# Fitting a minibinder to dihydroorotate dehydrogenase

This site on bacterial dihydroorotate dehydrogenase mixes charged side chains, exposed backbone and hydrophobic patches, many of them on loops. A binder must displace water from that surface while compensating the polar groups it covers.

Target sequence: MNRLAMELPGLDLRNPIMPASGCFGFGQEYAKLYDLEKLGAIMIKATTEEPRRGNPTPRVAETAAGMLNAIGLQNPGLEHVMNNELKWLAQYDVPIIANVAGSETADYVEVAKRISTAPNVKALELNISCPNVKCGGIQFGTDPQTAQELTAAVKAVSQVPVYVKLSPNVTSVVELAKAVEAGGADGITMINTLVGMRLDERTGKPVIANKTGGLSGPAVKPVAIRMVYEVYNAVNIPIIGMGGITDAQDVIDFMSAGASAVAVGTANFVDHFVCPNLVEALPAKLDALGVTHISEIIGRSHR

Starting binder, 69 residues: MSEKAKKTLEEAKEEFKQSYDANGEPKPEILFRFIVQQTLGDADLSEEEYREVLEEFRKFAEEYVERRR

Predicted complex (target, then binder):
């Protein structure tokens, strides 16, 4: 029996562990180090209709318990990803979750329509933290109605289930979760990064050229766990949890709070083998808890 | 080295230098890996081009850190 197998919409996962979008690229560098089929799934780098070069440097800053990044959606563009990266990934029997980004609804729809036709793409992850140029640059994901409408527009064209990645930089993550569920989301991924800033101690100016960045790492973990806990009670669709995961206990904690699977972000920069090591460490955690299958722990914090 | 590879290498060097100086002696391994993944990984380099750029970028990064010790 596979004690770690999980079934989510579109996703038959060998285990609940996957690298998060933005911290693994498309996996080519990691494939030189280990067999990518060890992973439950891969959340690939955000894809926009046209290629993007990203934000100016510096776009990374260390903090006491994490890092800030302001990559700016750097990616090779939809056509390149469809014709190259996804083709390359097809050699591995591993579900791909394609992260979809854009500047307006039409961009998301075009990317979703095309990328969901790739045979190895089993789900979409909508990045709703992007500025909406049609609304003066306000992010899609800061307004529940806007997030709901975007979700519905993408769901109408996608050939695979649609997961929506929730931003923590909102008044109510619960209201956002309910809105994307109402829009037809098949699942939720959460959380995206917390908006932060680091100042240069000598000049007092921002370290990052774009001024702010997304905070990831251990500092965000308790915030992410709390938000997963609250959203789990508010929706009927599954959650893929992320934010500060570095060890097997973190995986157990996220799943205890309500996540059905987890994504590992920044820890991949610290330890190339973090994901396969987590997969290998989980059975011992289940033994210590006296459970047979990892699904038994999902939501146990509520019981 | 191809023009694409030379451009990628110069971009990686500049990004490393700017980020290292702005961060005030960060953990250079993490910064190095970030740039390899983001800048080299997205540059559509052949395997040979990638190896050449990676080797030259590693030499640059090590030397840059050493001069600041």
């Amino acid at each position: 029996m596979n004690r770690l197998a999980m079934e989510l919409p579109g996703l038959d996962l060998r285990n609940p562990i996957m690298p998060a979008s933005g911290c693994f690229g498309f996996g080519q560098e990691y494939a030189k180090l280990y067999d990518l089929e060890k992973l439950g799934a891969i959340m690939i780098k955000a894809t926009t209709e046209e290629p993007r070069r990203g934000n100016p440097t510096p776009r990374v800053a260390e903090t006491a318990a994490g890092m800030l990044n302001a990559i700016g959606l750097q990616n090779p563009g939809l056509e390149h990803v469809m014709n190259n990266e996804l083709k390359w990934l097809a050699q591995y029997d591993v579900p791909i979750i394609a992260n979809v980004a854009g500047s307006e609804t039409a961009d998301y729809v075009e990317v979703a329509k095309r990328i969901s036709t790739a045979p190895n793409v089993k789900a979409l992850e909508l990045n709703i933290s992007c500025p909406n140029v049609k609304c003066g640059g306000i992010q899609f994901g800061t307004d529940p109605q806007t997030a709901q409408e975007l979700t519905a527009a993408v769901k109408a064209v996608s050939q695979v289930p649609v997961y929506v990645k929730l931003s923590p930089n909102v008044t109510s993550v619960v209201e956002l979760a309910k809105a994307v569920e109402a829009g037809g989301a098949d699942g939720i991924t959460m959380i995206n990064t917390l908006v932060g800033m680091r100042l240069d101690e000598r000049t007092g100016k921002p370290v990052i050229a774009n001024k702010t960045g997304g905070l990831s790492g251990p500092a965000v973990k308790p915030v992410a766990i709390r938000m997963v806990y609250e959203v789990y009670n508010a929706v009927n669709i599954p959650i893929i949890g992320m934010g500060g995961i570095t060890d097997a206990q973190d995986v157990i904690d996220f799943m205890s709070a309500g996540a059905s699977a987890v994504a590992v972000g920044t820890a991949n920069f610290v330890d190339h083998f973090v994901c396969p090591n987590l997969v290998e460490a989980l059975p011992a955690k289940l033994d210590a808890l006296g459970v047979t299958h990892i699904s038994e722990i999902i939501g146990r914090s509520h019981r | 080295m191809s023009e694409k590879a030379k451009k990628t290498l110069e971009e990686a060097k500049e990004e490393f230098k700017q980020s290292y100086d702005a961060n005030g002696e960060p953990k250079p391994e993490i910064l190095f890996r970030f740039i390899v993944q983001q800048t080299l990984g997205d540059a559509d380099l052949s395997e040979e081009e990638y190896r050449e750029v990676l080797e030259e970028f590693r030499k640059f990064a090590e030397e840059y850190v050493e001069r600041r010790r």

None of these binders has been made or tested, so all structures and effects on binding are predictions. Each trial modifies the parent, the best design so far, and only favorable trials are carried forward.

## The middle of helix 2

Trial 1 combines Arg33→Asn with Gln37→Ile and is computed to be favorable, so both enter the parent. Asn33 keeps arginine's hydrogen bond to the backbone of target Phe269 but loses the one to Val270. Gln37 bonds to the target backbone at Cys23, Phe24 and Gly25, whereas Ile37 rests against target Glu29, Tyr30 and Phe269. Nonpolar packing may be worth more here than burying an amide, although neither replacement is tried alone.

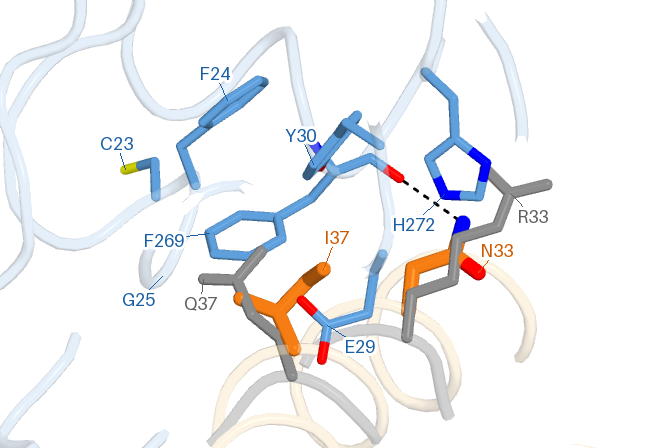
Gln37→Ile and Arg33→Asn near target Tyr30 and Phe269, with old side chains gray, new ones orange and target residues blue. These views use one predicted model apiece and draw its polar contacts as dashes; the discussion ignores those that don't recur across predictions.

## Around the target's Val60 strand and Glu29 helix

In trial 2, Ser19→Trp is computed to be strongly unfavorable. Serine only grazes target Pro58 and Val60, while tryptophan lies against Val60 and bonds to its backbone. However, binder Asn23 loses its hydrogen bond to the backbone of target Glu62, suggesting that the bulky ring disturbs its neighbor.

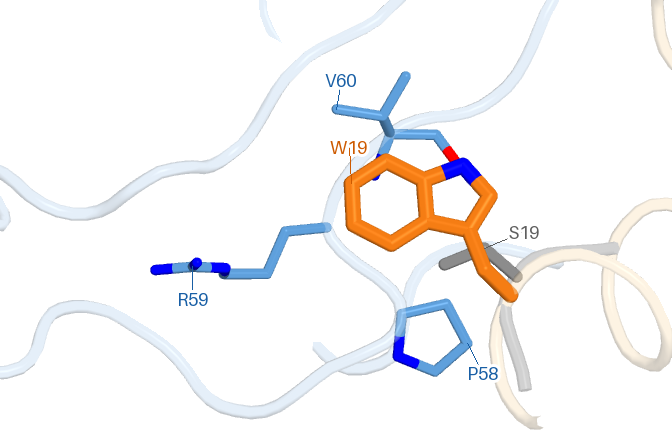
Ser19→Trp beside target Pro58, Arg59 and Val60.

Leu31→Tyr and Tyr50→Gln, paired in trial 3, are computed to be very unfavorable. Position 31 makes fuller contact with target Val60, and position 50, on helix 3, trades packing against target Glu29 and Lys32 for hydrogen bonds to them. These contacts do not explain so large a penalty.

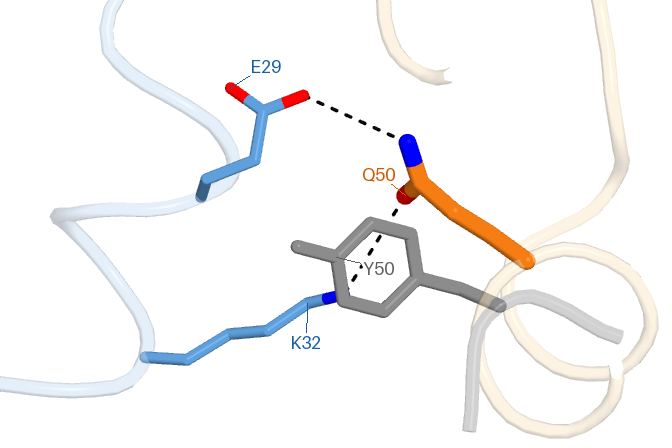
Tyr50→Gln with target Glu29 and Lys32.

Trial 4, Ala22→Lys in helix 1, is computed to be unfavorable. Alanine sits against target Pro58, but lysine merely brushes Pro58, Asp200 and Val207. Binder Asn23 also loses hydrogen bonds to target Glu62 and Arg198, so a small side chain probably fits this corner better.

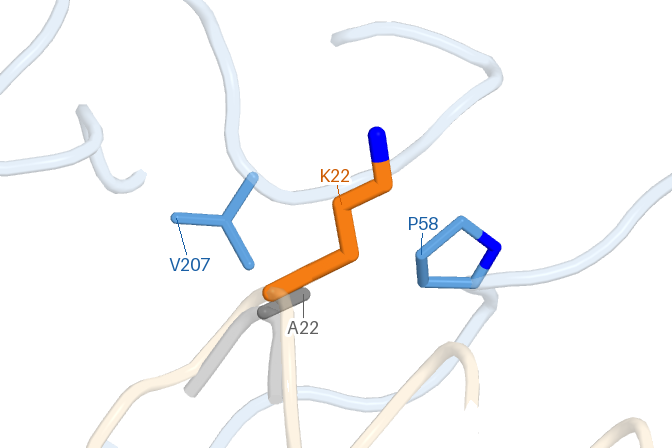
Ala22→Lys near target Pro58 and Val207.

Together, Asn23→Glu and Leu40→Arg are computed to be neutral in trial 5. Glu23 keeps the bond to the backbone of target Glu62, though close to that residue's negative charge, and loses asparagine's side-chain bonds to target Val60 and Arg198. Arg40 turns a glancing contact with target Glu29 into a salt bridge but approaches the target's positive Lys32. Gains and losses may cancel.

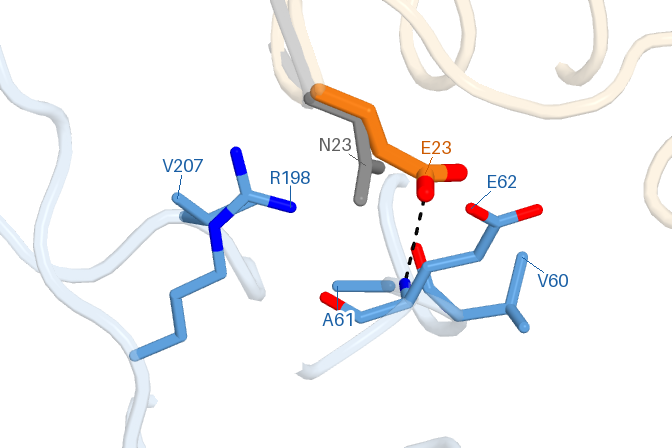
Asn23→Glu among target Val60, Ala61, Glu62 and Arg198.

## The target's Lys45 and Arg59 region

Trial 6 makes one replacement, Asp42→Met, which is computed to be favorable and joins the parent. At the end of helix 2, aspartate forms a salt bridge with target Lys45 and a hydrogen bond with Gln74. Methionine instead packs against both and reaches target Phe26. Binder Thr39 and Asp44 also gain hydrogen bonds to target Arg59 and His80, respectively. A flexible nonpolar chain plausibly fills this space without the cost of stripping water from a carboxylate.

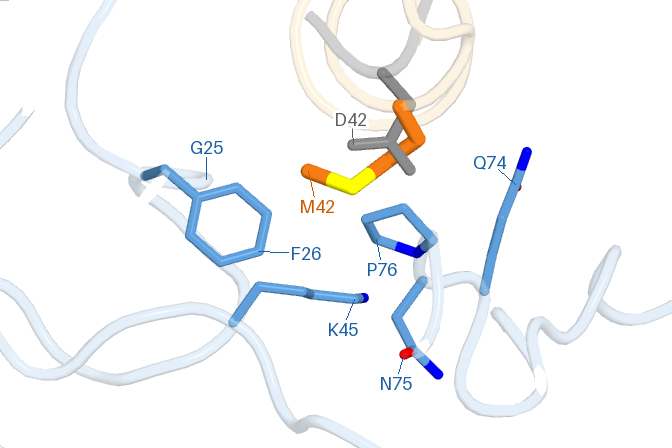
Asp42→Met beside target Phe26, Lys45 and Gln74.

Glu15→Tyr, Thr39→Gln and Met42→Tyr make up trial 7, which is computed to be strongly unfavorable. Target Arg59 loses both its salt bridge with binder Glu15 and its hydrogen bond with binder Thr39, although Tyr15 lies against it. Tyr42 leaves methionine's contacts for target Pro76. Any of these changes could contribute.

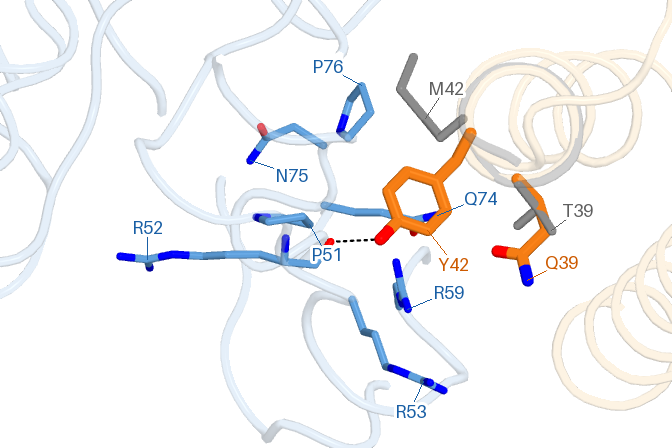
Met42→Tyr and Thr39→Gln near target Arg59, Gln74 and Pro76.

Trial 8 joins Ile30→Leu to two reversions, Ile37→Gln and Met42→Asp, and is computed to be unfavorable. Binder position 30 shifts from target Val270 to Glu62 and Met67. Gln37 recovers its bonds to the target backbone and Asp42 its salt bridge, while binder Thr39 releases target Arg59. The result fits a preference for nonpolar residues at 37 and 42, even where polar ones find partners.

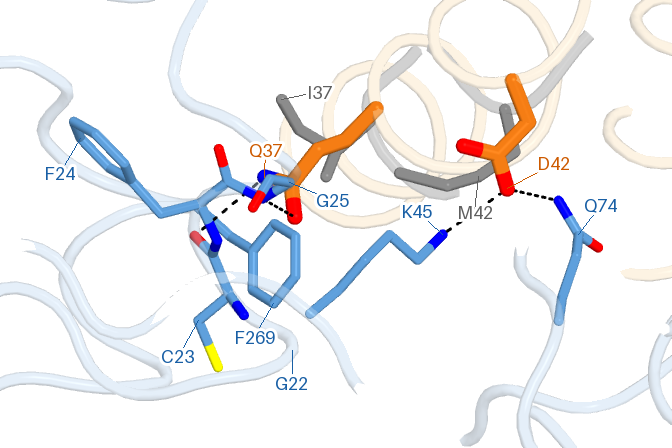
Ile37→Gln and Met42→Asp with target Cys23, Phe24, Gly25, Lys45 and Gln74.

In trial 9, the set Glu15→Phe, Gln18→Ser and Val36→Glu is computed to be unfavorable. Ser18 preserves the hydrogen bond to target Thr57, and position 36 still only skims target Glu29. Phe15 contacts target Thr57, Arg59 and Ile71 but cannot form a salt bridge, and the Thr39 bond disappears again. Leaving Arg59 without those partners is a likely cost.

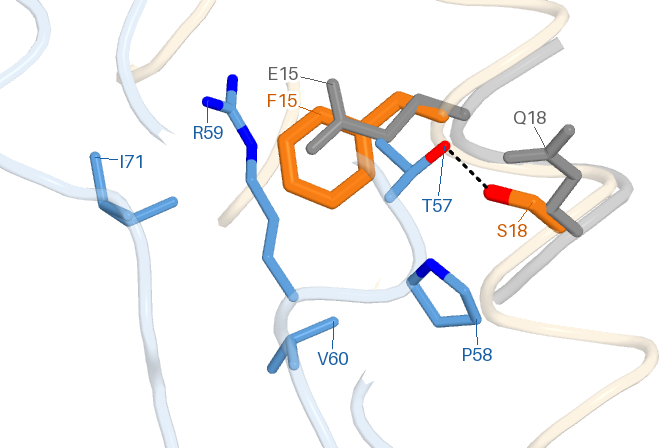
Glu15→Phe and Gln18→Ser near target Thr57, Arg59 and Ile71.

## Helices 2 and 3

On its own in trial 10, Ile30→Leu is computed to make little difference and is not kept. The side chain moves from target Val270 to Met67 and Phe269, exchanging one hydrophobic surface for another. This points to the reversions as the source of the penalty in trial 8.

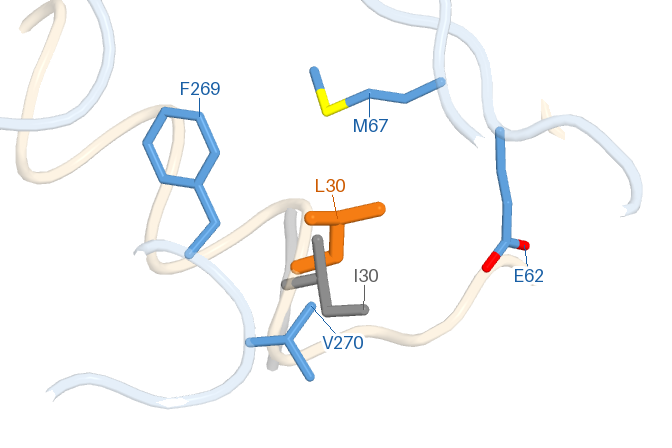
Ile30→Leu among target Met67, Phe269 and Val270.

Trial 11, Arg51→Asp, is computed to be essentially neutral. Arginine has no lasting target contact, whereas aspartate forms a salt bridge with target Lys32. Peripheral ion pairs often add little, because water already solvates both charges well.

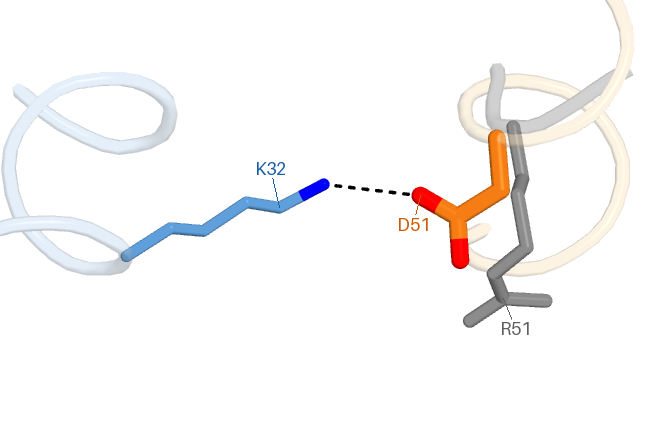
Arg51→Asp and target Lys32.

## Helix 1 and the adjoining loop

The pair Asn23→Ile and Lys27→Val is computed to be highly unfavorable in trial 12. Ile23 still touches target Ala61 and bonds through its own backbone to target Arg198, but its side chain cannot form asparagine's hydrogen bonds. Position 27 loses its backbone bond to target Glu62. Both replacements probably loosen the hold on this strand.

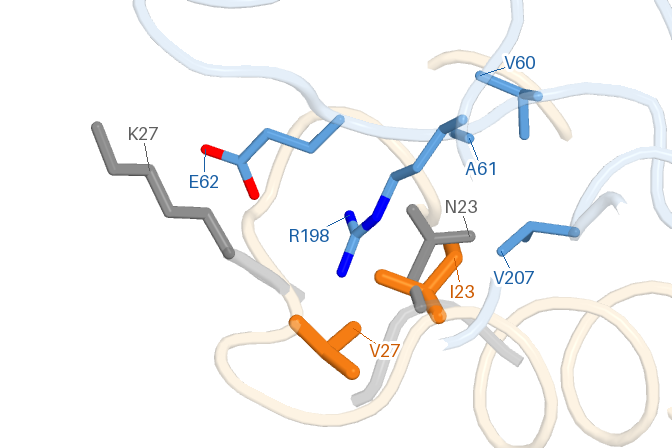
Asn23→Ile and Lys27→Val beside target Val60, Glu62 and Arg198.

Trial 13 introduces Lys7→Ile, Asn23→Tyr and Asp44→Asn, a combination computed to be unfavorable. Position 7 has no stable target contact in either form. Tyr23 exchanges the whole asparagine network for contact with target Val207, and Asn44 touches target His80 without aspartate's hydrogen bond. Either loss could matter.

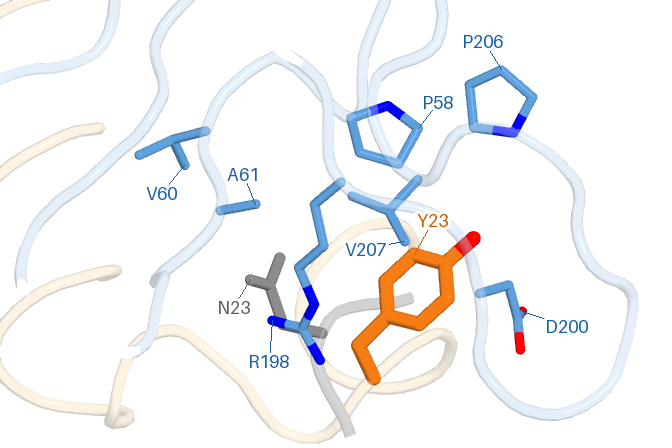
Asn23→Tyr near target Val60, Arg198 and Val207.

Glu15→Lys, alone in trial 14, is computed to be strongly unfavorable. The salt bridge with target Arg59 gives way to two adjacent positive charges, and binder Gln18 and Thr39 lose their hydrogen bonds to target Thr57 and Arg59. Repulsion appears to unsettle contacts along this target loop.

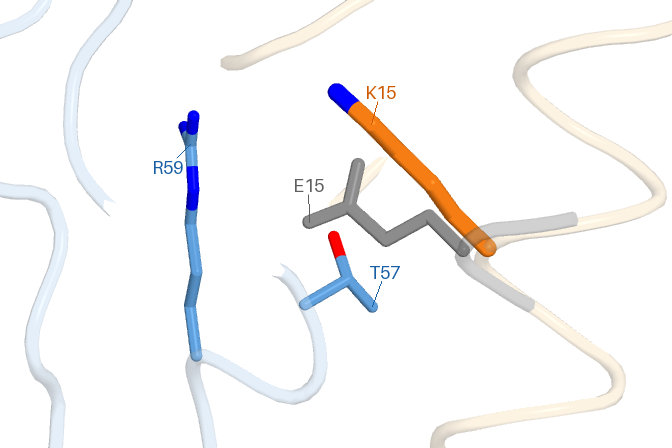
Glu15→Lys with target Thr57 and Arg59.

In trial 15, Lys27→Asp, Ile30→Leu and Leu31→Ile are together computed to be favorable, and all are kept. Asp27 retains the backbone bond to target Glu62 despite their like charges. Leu30 leaves target Val270 for Glu62, Met67 and Phe269, while position 31 remains at the fringe of target Val60. Since Leu30 alone is neutral, the gain presumably needs at least one of its companions, but the contacts do not show how.

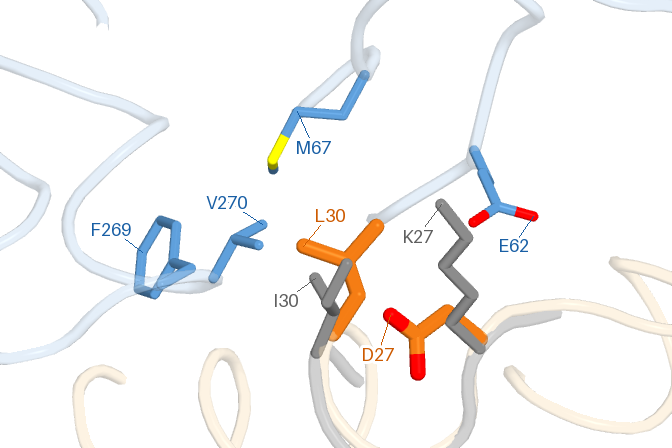
Ile30→Leu and Lys27→Asp near target Glu62, Met67 and Phe269.

Trial 16 pairs Glu15→Asp with Asp27→Tyr and is computed to be very unfavorable. Asp15 keeps the charge but loses the salt bridge with target Arg59, probably because it is one methylene shorter. Binder Phe34 and Thr39 also lose contact with that arginine, and Tyr27 gives up the backbone bond to target Glu62. The two replacements' effects cannot be separated.

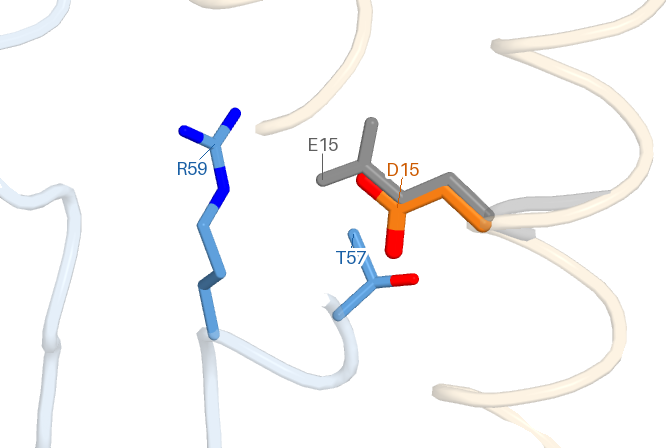
Glu15→Asp beside target Thr57 and Arg59.

## The whole interface

The best design comes from trial 15 and is computed to be far more favorable than the start. It carries Lys27→Asp, Ile30→Leu, Leu31→Ile, Arg33→Asn, Gln37→Ile and Asp42→Met.

Final sequence: MSEKAKKTLEEAKEEFKQSYDANGEPDPELIFNFIVIQTLGMADLSEEEYREVLEEFRKFAEEYVERRR

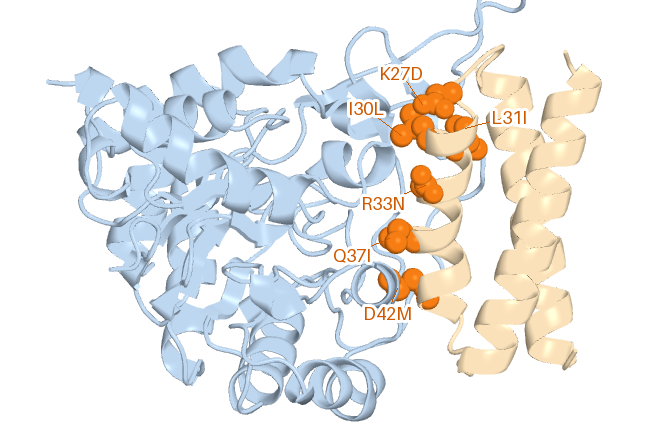
The final complex, with the target pale blue, the binder pale orange and side chains that differ from the start as orange spheres.

On helix 1, the predictions favor glutamate at 15, with the charge and reach to meet target Arg59, and small residues at 19 and 22. They favor a side chain at 23 that can bond to the backbone of target Glu62, as asparagine does, and a loop whose backbone holds the same residue from position 27.

On helix 2, they favor nonaromatic hydrophobic side chains at 30, 37 and 42, alongside Thr39 bonded to target Arg59. Binder Phe34 covers target Val60, Met67, Ile71 and Phe269, while binder Gln38 and, on helix 1, Glu11 pair with target Lys45 and Arg53, though no trial varies these three.

The predictions argue against positive charge at 15, bulk at 19 or 22, and any new contact that comes at the expense of the polar networks around target Arg59 and Glu62.